# Designing a minibinder for a DUF7674 domain-containing protein

The target was a DUF7674 domain-containing protein from Bacteroidota.

Target sequence: MISQYEVPGLIQDEFPQLTSQLHTSKTALDVYKSVQCFAGFTKEAVKEHNFSLSKKCFKLAEKLYNNGDLILKSVIENNFIYTFSSYMSGSKSDIILIKSIIPTAFYAIYLKQVMQSGC

Starting binder sequence: SNMVDIVAALLSKHVDKAERLSKEGKSAESIKTLEELIAILEDPDLREAKGDDMTDHDLDIIVSVVEQLIAEQ

Predicted structure:
């Protein structure tokens, strides 16, 4: 099981270019801020149509979610999956790309969030 | 839309197959799989069948993404 304290290191290992932006104060805020940074990086990759980078991002997010503790699962749902609405309203090409790479479980969680918020 | 879901499924299936082939060291077969996808997306019958679901430009963007994946091999 992945501890929330491992998250900044795991993101840095996969995406070394994020190292300067990741917080390592070893507080509960580290996982929140690290996942928000990672979600922003993922959103940029999707908007640039960088399929390979986007897929790597979603694979890491899935690994963190599936193997994460309860806090990490909640942080991913609320800070990574919740941002999908910001790029699901784009062009048909964007929607096709996103639907082809989002894990099925993440898409299900996203749809529940949309139905509950009305937006 | 139904055609958006069809194209997303085609993209997902071909890319997953290409990645598996690449991990098995079969780079030529991986590239051929992605080229087969491009041929499907450029097929005049598909371009006509999509109708109002999306534009030719939407599909051209998808083709360019697949071409980028081939170049990264």
């Amino acid at each position: 099981m992945i501890s929330q304290y491992e998250v900044p290191g795991l993101i840095q290992d996969e995406f070394p270019q994020l190292t300067s932006q990741l917080h390592t104060s070893k507080t509960a805020l580290d996982v929140y801020k690290s996942v928000q940074c990672f979600a922003g990086f993922t959103k940029e990759a999707v908007k640039e149509h960088n399929f390979s980078l986007s897929k790597k991002c979603f694979k890491l997010a899935e690994k963190l979610y599936n193997n994460g503790d309860l806090i990490l699962k909640s942080v991913i749902e609320n800070n990574f999956i919740y941002t999908f609405s910001s790029y699901m309203s784009g062009s048909k090409s964007d929607i096709i790309l996103i639907k082809s790479i989002i894990p099925t479980a993440f898409y299900a969680i996203y749809l529940k969030q949309v139905m509950q918020s009305g937006c | 839309s139904n055609m958006v879901d069809i194209v997303a499924a085609l993209l997902s299936k071909h890319v997953d197959k290409a990645e598996r082939l690449s991990k098995e060291g079969k780079s030529a077969e991986s590239i051929k799989t992605l080229e087969e996808l491009i041929a499907i997306l450029e097929d005049p019958d598909l371009r006509e069948a999509k109708g109002d679901d999306m534009t030719d430009h939407d599909l051209d963007i998808i083709v360019s993404v697949v071409e980028q994946l081939i170049a990264e091999q």

All structures and binding effects described here were computed, and experiments might show something different.

## The lysine contacts and the face of helix 1

The first variant carried D58->N in binder helix 4, where the aspartate lay against target K92. According to the prediction, the swap made the binder far worse at holding the target, so the starting design remained the reference, the best design so far. No reliable bound arrangement emerged. Asparagine is close to aspartate in size but uncharged, which suggested that a negative charge near K92 mattered.

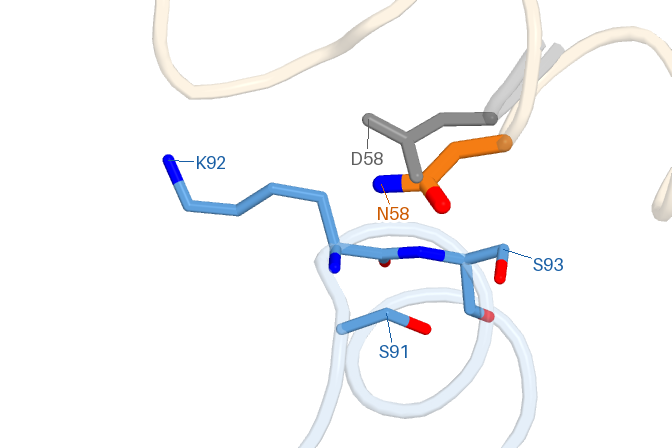
D58->N overlaid on the reference pose, with the old side chain gray, the new one orange, and target S91, K92 and S93 blue. The close-ups each come from a single predicted structure, whose polar contacts are dashed; the description keeps to bonds found in a majority of the models.

A8->V enlarged a helix 1 residue that nestled against target I96 and K99. Its computed effect on binding was strongly unfavorable, and alanine was retained. The binder could not be placed with confidence. Valine branches close to the backbone and probably needed more room than this close approach allowed.

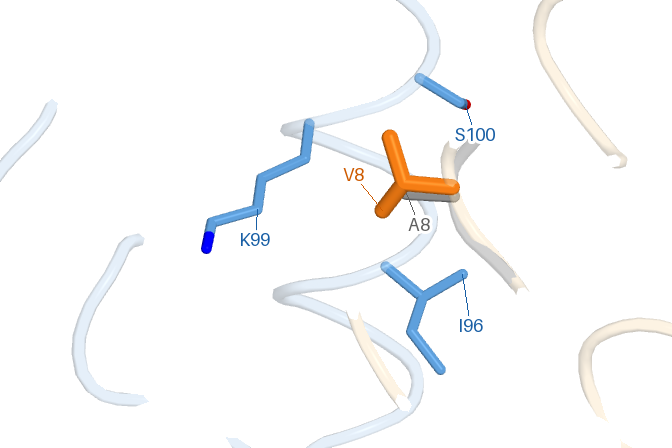
A8->V overlaid on the reference pose, beside target I96, K99 and S100.

Farther along helix 1, E19->R replaced a glutamate that leaned on target K55 and formed salt bridges with K55 and K59. Predicted association was disfavored relative to the reference, and the swap was dropped. The new contacts were uncertain, but reversing the charge would be expected to turn attraction to these lysines into repulsion.

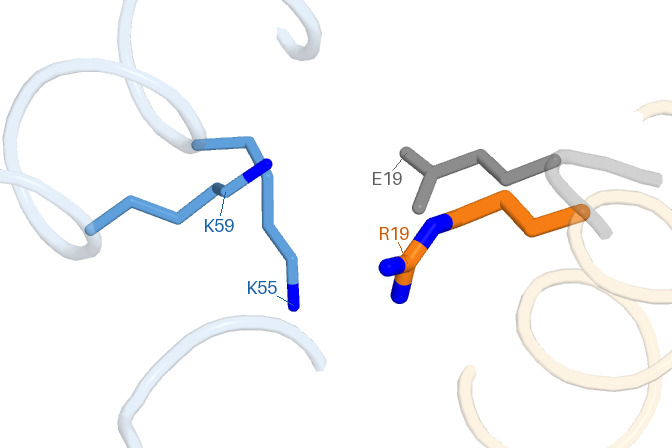
E19->R with target K55 and K59.

L11->D put an acid in the middle of helix 1, where leucine had rested on target F51 and S100. The prediction amounted to a large setback, so leucine stayed. No dependable complex was obtained. Aspartate offers little nonpolar surface to an aromatic ring, and removing water from its charge was probably costly.

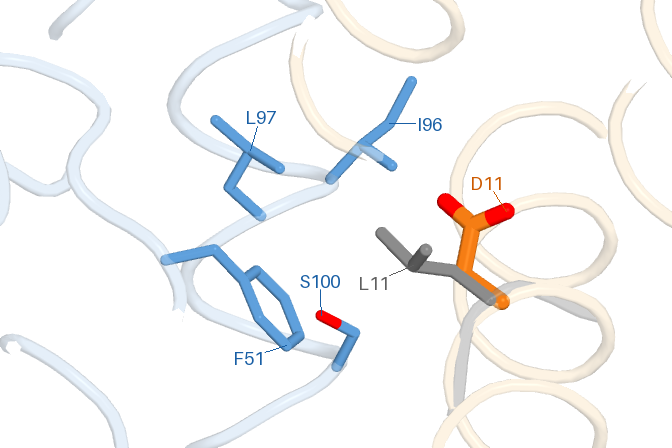
L11->D overlaid on the reference pose, among target F51, I96, L97 and S100.

## Helix 4 and its surroundings

V4->Y + I61->T changed two helices at once. Binder V4, in helix 1, had touched target I96, while I61, in helix 4, had touched target H49 and S93. Predicted binding was much lower, and neither swap was kept. The binding geometry was left unresolved. The bulky tyrosine might have crowded the interface, or the polar threonine might have weakened its packing, but the pair could not separate these possibilities.

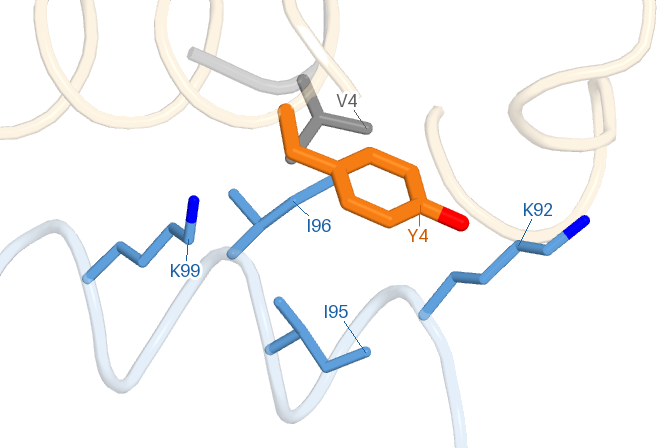
V4->Y with target K92, I95, I96 and K99.

I61->V trimmed one carbon from the same helix 4 side chain beside target H49 and S93. The model judged the binder about as good at holding the target as before, and the reference stood. Valine still reached both residues, so the extra carbon of isoleucine apparently contributed little.

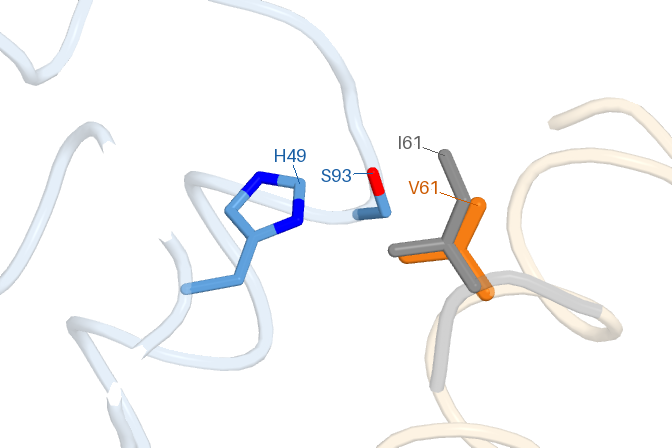
I61->V with target H49 and S93.

Q68->E added a negative charge to helix 4, at a glutamine that only grazed target H49 and N50. When binding was computed, the call was strongly unfavorable, and glutamine was retained. The variant had no trustworthy placement on the target, and the faint original contacts did not explain so large an effect.

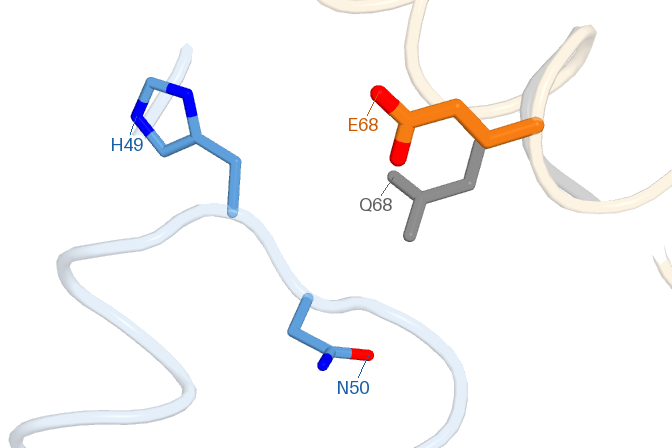
Q68->E overlaid on the reference pose, near target H49 and N50.

## Around target K92 and S93

D58->G removed the helix 4 side chain that lay against target K92. Modelled association was heavily disfavored, leaving the reference unchanged. No well-defined complex was found. Glycine may have loosened the helix, but loss of the negative charge offered an explanation that also covered the asparagine variant.

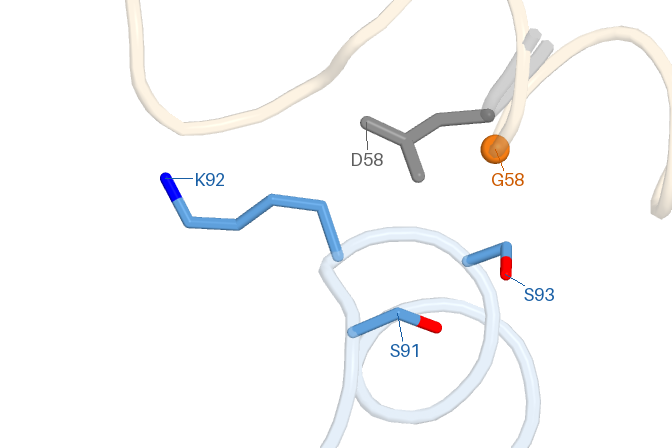
D58->G overlaid on the reference pose, beside target S91, K92 and S93.

K50->A + M54->V altered binder helix 3 and the loop after it. K50 had no persistent contact with the target, whereas M54 lay across target K92 and I96. The predicted result was an improvement, and this variant became the reference. V54 touched only I96, and neighboring binder D53 gained a salt bridge with target K92. The shorter valine may have freed that lysine to pair with D53, while removing K50 may have eased the approach to a lysine-rich surface. Neither swap could be credited alone.

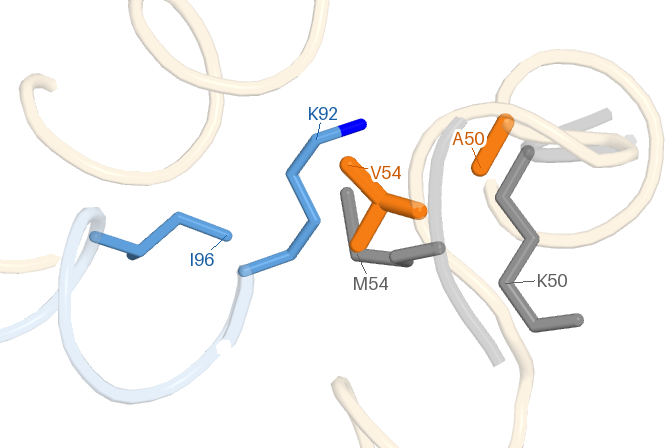
K50->A + M54->V with target K92 and I96.

D58->S + I61->T placed two hydroxyl groups in helix 4. In the new reference, D58 touched target K92 and S93, and I61 touched S93. Computed binding was much lower, and both swaps were discarded. New contacts could not be assigned reliably. The result fitted a need for negative charge at binder position 58, although threonine at 61 had now appeared in two unfavorable pairs and might also have contributed.

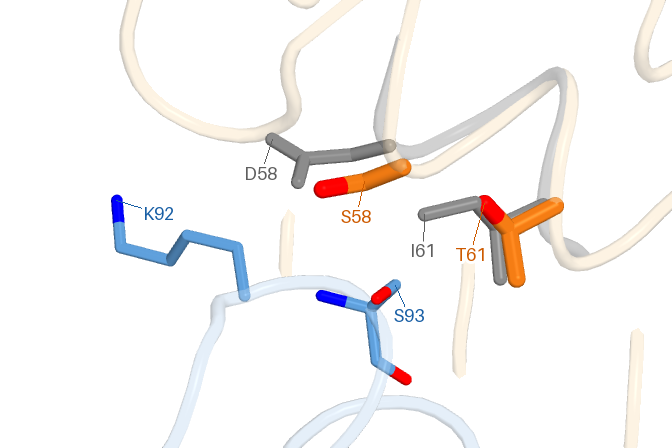
D58->S + I61->T overlaid on the reference pose, beside target K92 and S93.

## The surface around target F51 and S100

A8->N introduced an amide into helix 1, where alanine now fitted against target I96, K99 and S100. The binder was predicted to hold the target far less well, so alanine stayed. N8 formed a hydrogen bond to the backbone of target I96, but the binder shifted, parting its L11 from target F51 and its S12 from target S100. As with valine, the side chain seemed too large, and the new hydrogen bond apparently could not repay the lost packing.

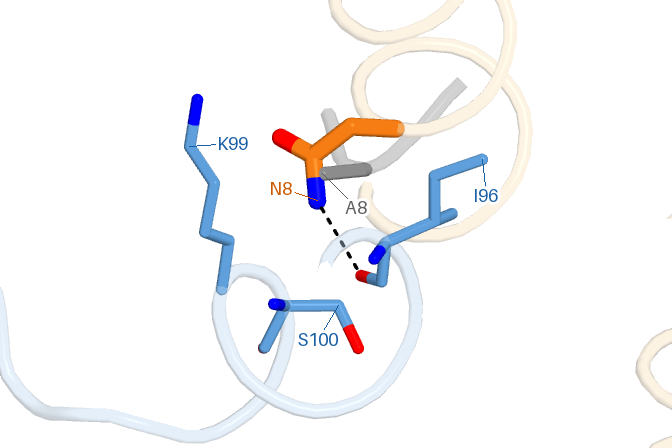
A8->N with target I96, K99 and S100.

L11->R replaced the helix 1 leucine that sat among target F51, L97 and S100. Its modelled effect on binding was strongly unfavorable, and the reference was kept. The calculation gave no credible bound arrangement. With either charge faring badly here, the site appeared to need a nonpolar side chain.

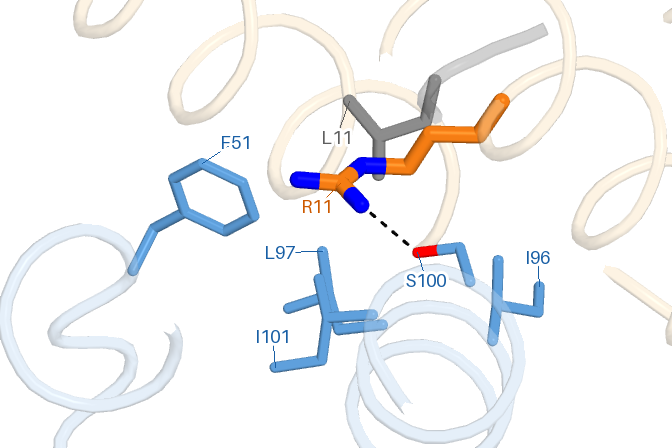
L11->R with target F51, I96, L97, S100 and I101.

One helical turn along, V15->S substituted a small polar residue for a valine touching target F51 and K55. Predicted association was favored over the reference, and the swap was carried forward with A50 and V54. S15 still met F51 but no longer K55, and binder E19 also stopped packing against K55. These losses did not explain the gain. Possibly serine better suited the boundary between an aromatic ring and a charged, hydrated lysine.

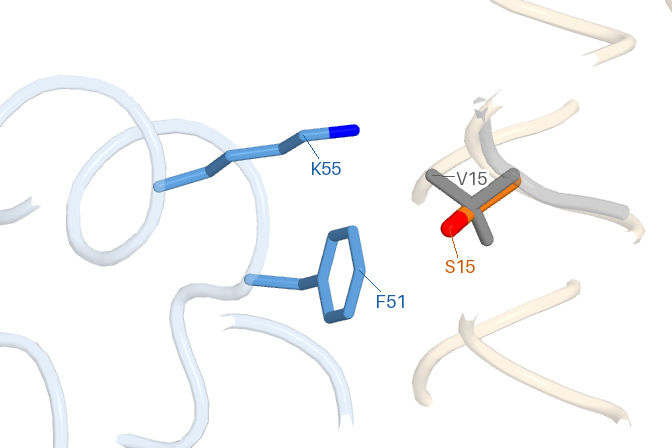
V15->S with target F51 and K55.

L11->I + V65->L reshaped two nonpolar residues. Binder L11 had contacted target F51, L97 and S100, and V65, in helix 4, had contacted F51 and L97. Predicted binding fell sharply, and neither swap was adopted. I11 touched only target S100, while L65 met H49 and L97, so both had left F51. Binder A8 also lost target I96, and binder E72 lost its hydrogen bond to target S52. Shape seemed to matter as well as hydrophobicity, though either swap could have caused the disruption.

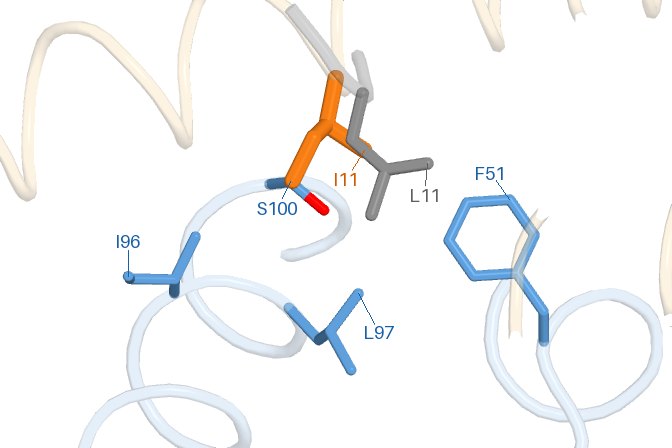
L11->I with target F51, I96, L97 and S100.

## The binder loop and the neighboring helices

D53->W changed the loop aspartate that held target K92 through a backbone hydrogen bond and a salt bridge. The computed outcome was a large setback, and aspartate remained. The binder's position on the target became uncertain. Tryptophan could not supply the salt bridge, and its large ring may also have disturbed the loop.

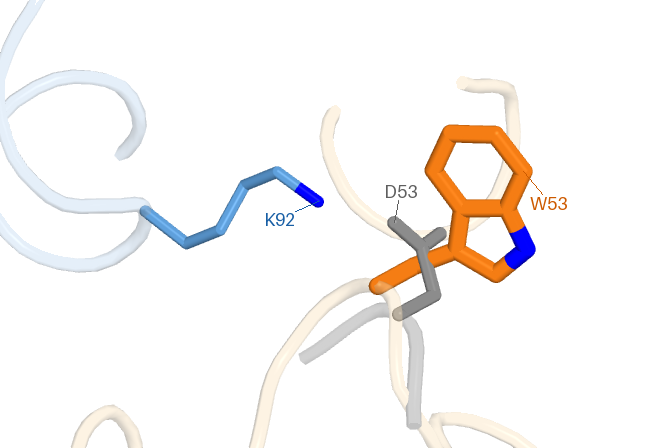
D53->W overlaid on the reference pose, beside target K92.

V7->I lengthened a helix 1 side chain resting on target I96. According to the prediction, the binder was essentially no better or worse at holding the target, so the reference kept valine. Isoleucine met the same residue, suggesting that the added carbon had room but found nothing further to grip.

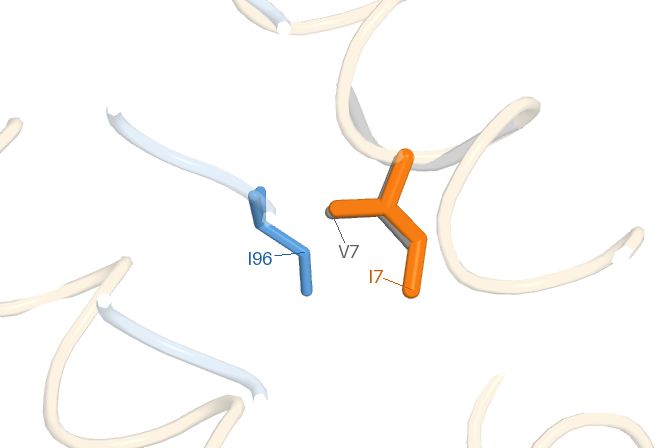
V7->I with target I96.

V65->I made the same extension in helix 4, where valine contacted target F51 and L97. The predicted effect on binding was favorable, and the variant became the reference. I65 stayed against F51 and reached target H49 in place of L97. Isoleucine preserves the branching of valine while adding length, which may have let it fill more space without giving up F51, a contact that leucine had lost in the earlier double swap.

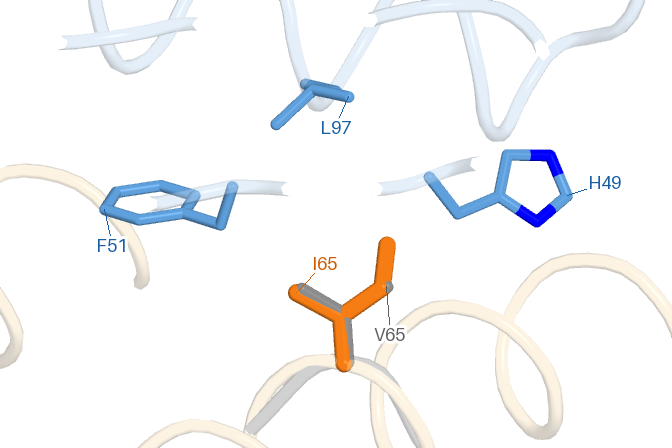
V65->I with target H49, F51 and L97.

D58->E lengthened the helix 4 acid lying against target K92. Modelled association was about on par with the reference, which was retained. E58 still touched K92, although binder V54 lost contact with target I96. Of the replacements tried here, only glutamate kept the charge and only glutamate was tolerated, supporting the inference that charge mattered more than exact length.

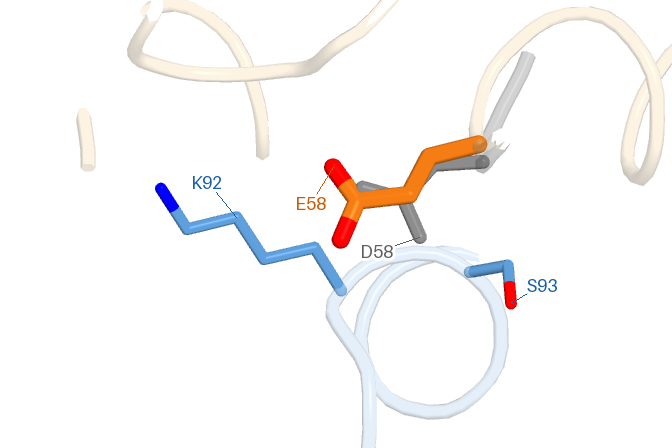
D58->E with target K92 and S93.

## The complete interface

The best design carried V15->S + K50->A + M54->V + V65->I. It was predicted to bind far better than the starting design, and its interface was modelled with confidence.

Final binder sequence: SNMVDIVAALLSKHSDKAERLSKEGKSAESIKTLEELIAILEDPDLREAAGDDVTDHDLDIIVSIVEQLIAEQ

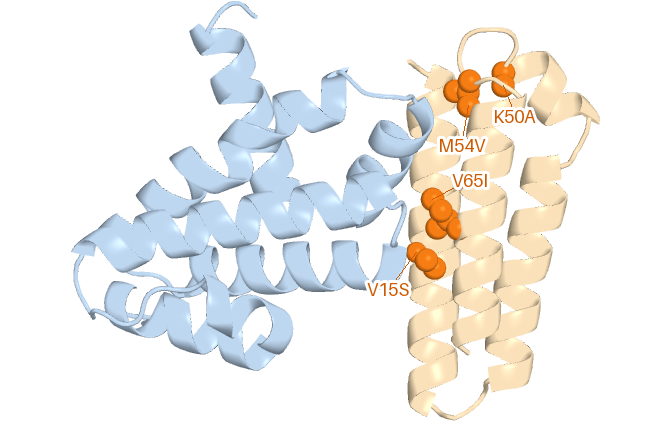
The final complex, with the target pale blue, the binder pale orange, and side chains that differ from the start as orange spheres.

The predictions favored closely fitted, mostly nonpolar side chains over target F51 and I96. Binder L11, I65 and L69 gathered around F51, while V4, V7, A8, V54 and I62 covered I96. Among the residues tried, alanine was preferred at binder position 8, leucine at 11 and isoleucine at 65, with a small polar serine at 15 bordering F51. Valine and isoleucine served about equally at 7 and 61. Valine at 54 was favored together with alanine at 50.

Around this center, the predictions favored acids facing the target's lysines: binder E19 toward K55 and K59, and binder D53 and either acid at 58 toward K92. Binder D5 and D16 also paired with target K99 and K55, respectively, and binder S12 and E72 made hydrogen bonds to the target's S100 backbone and S52, though these positions were never varied.

The predicted changes to avoid were added bulk at binder position 8, either charge at 11, loss of the acid at 19, 53 or 58, and, for reasons that remained unclear, glutamate at 68. Threonine at 61, tyrosine at 4, isoleucine at 11 and leucine at 65 appeared only in disfavored pairs, and so called for caution without being individually ruled out.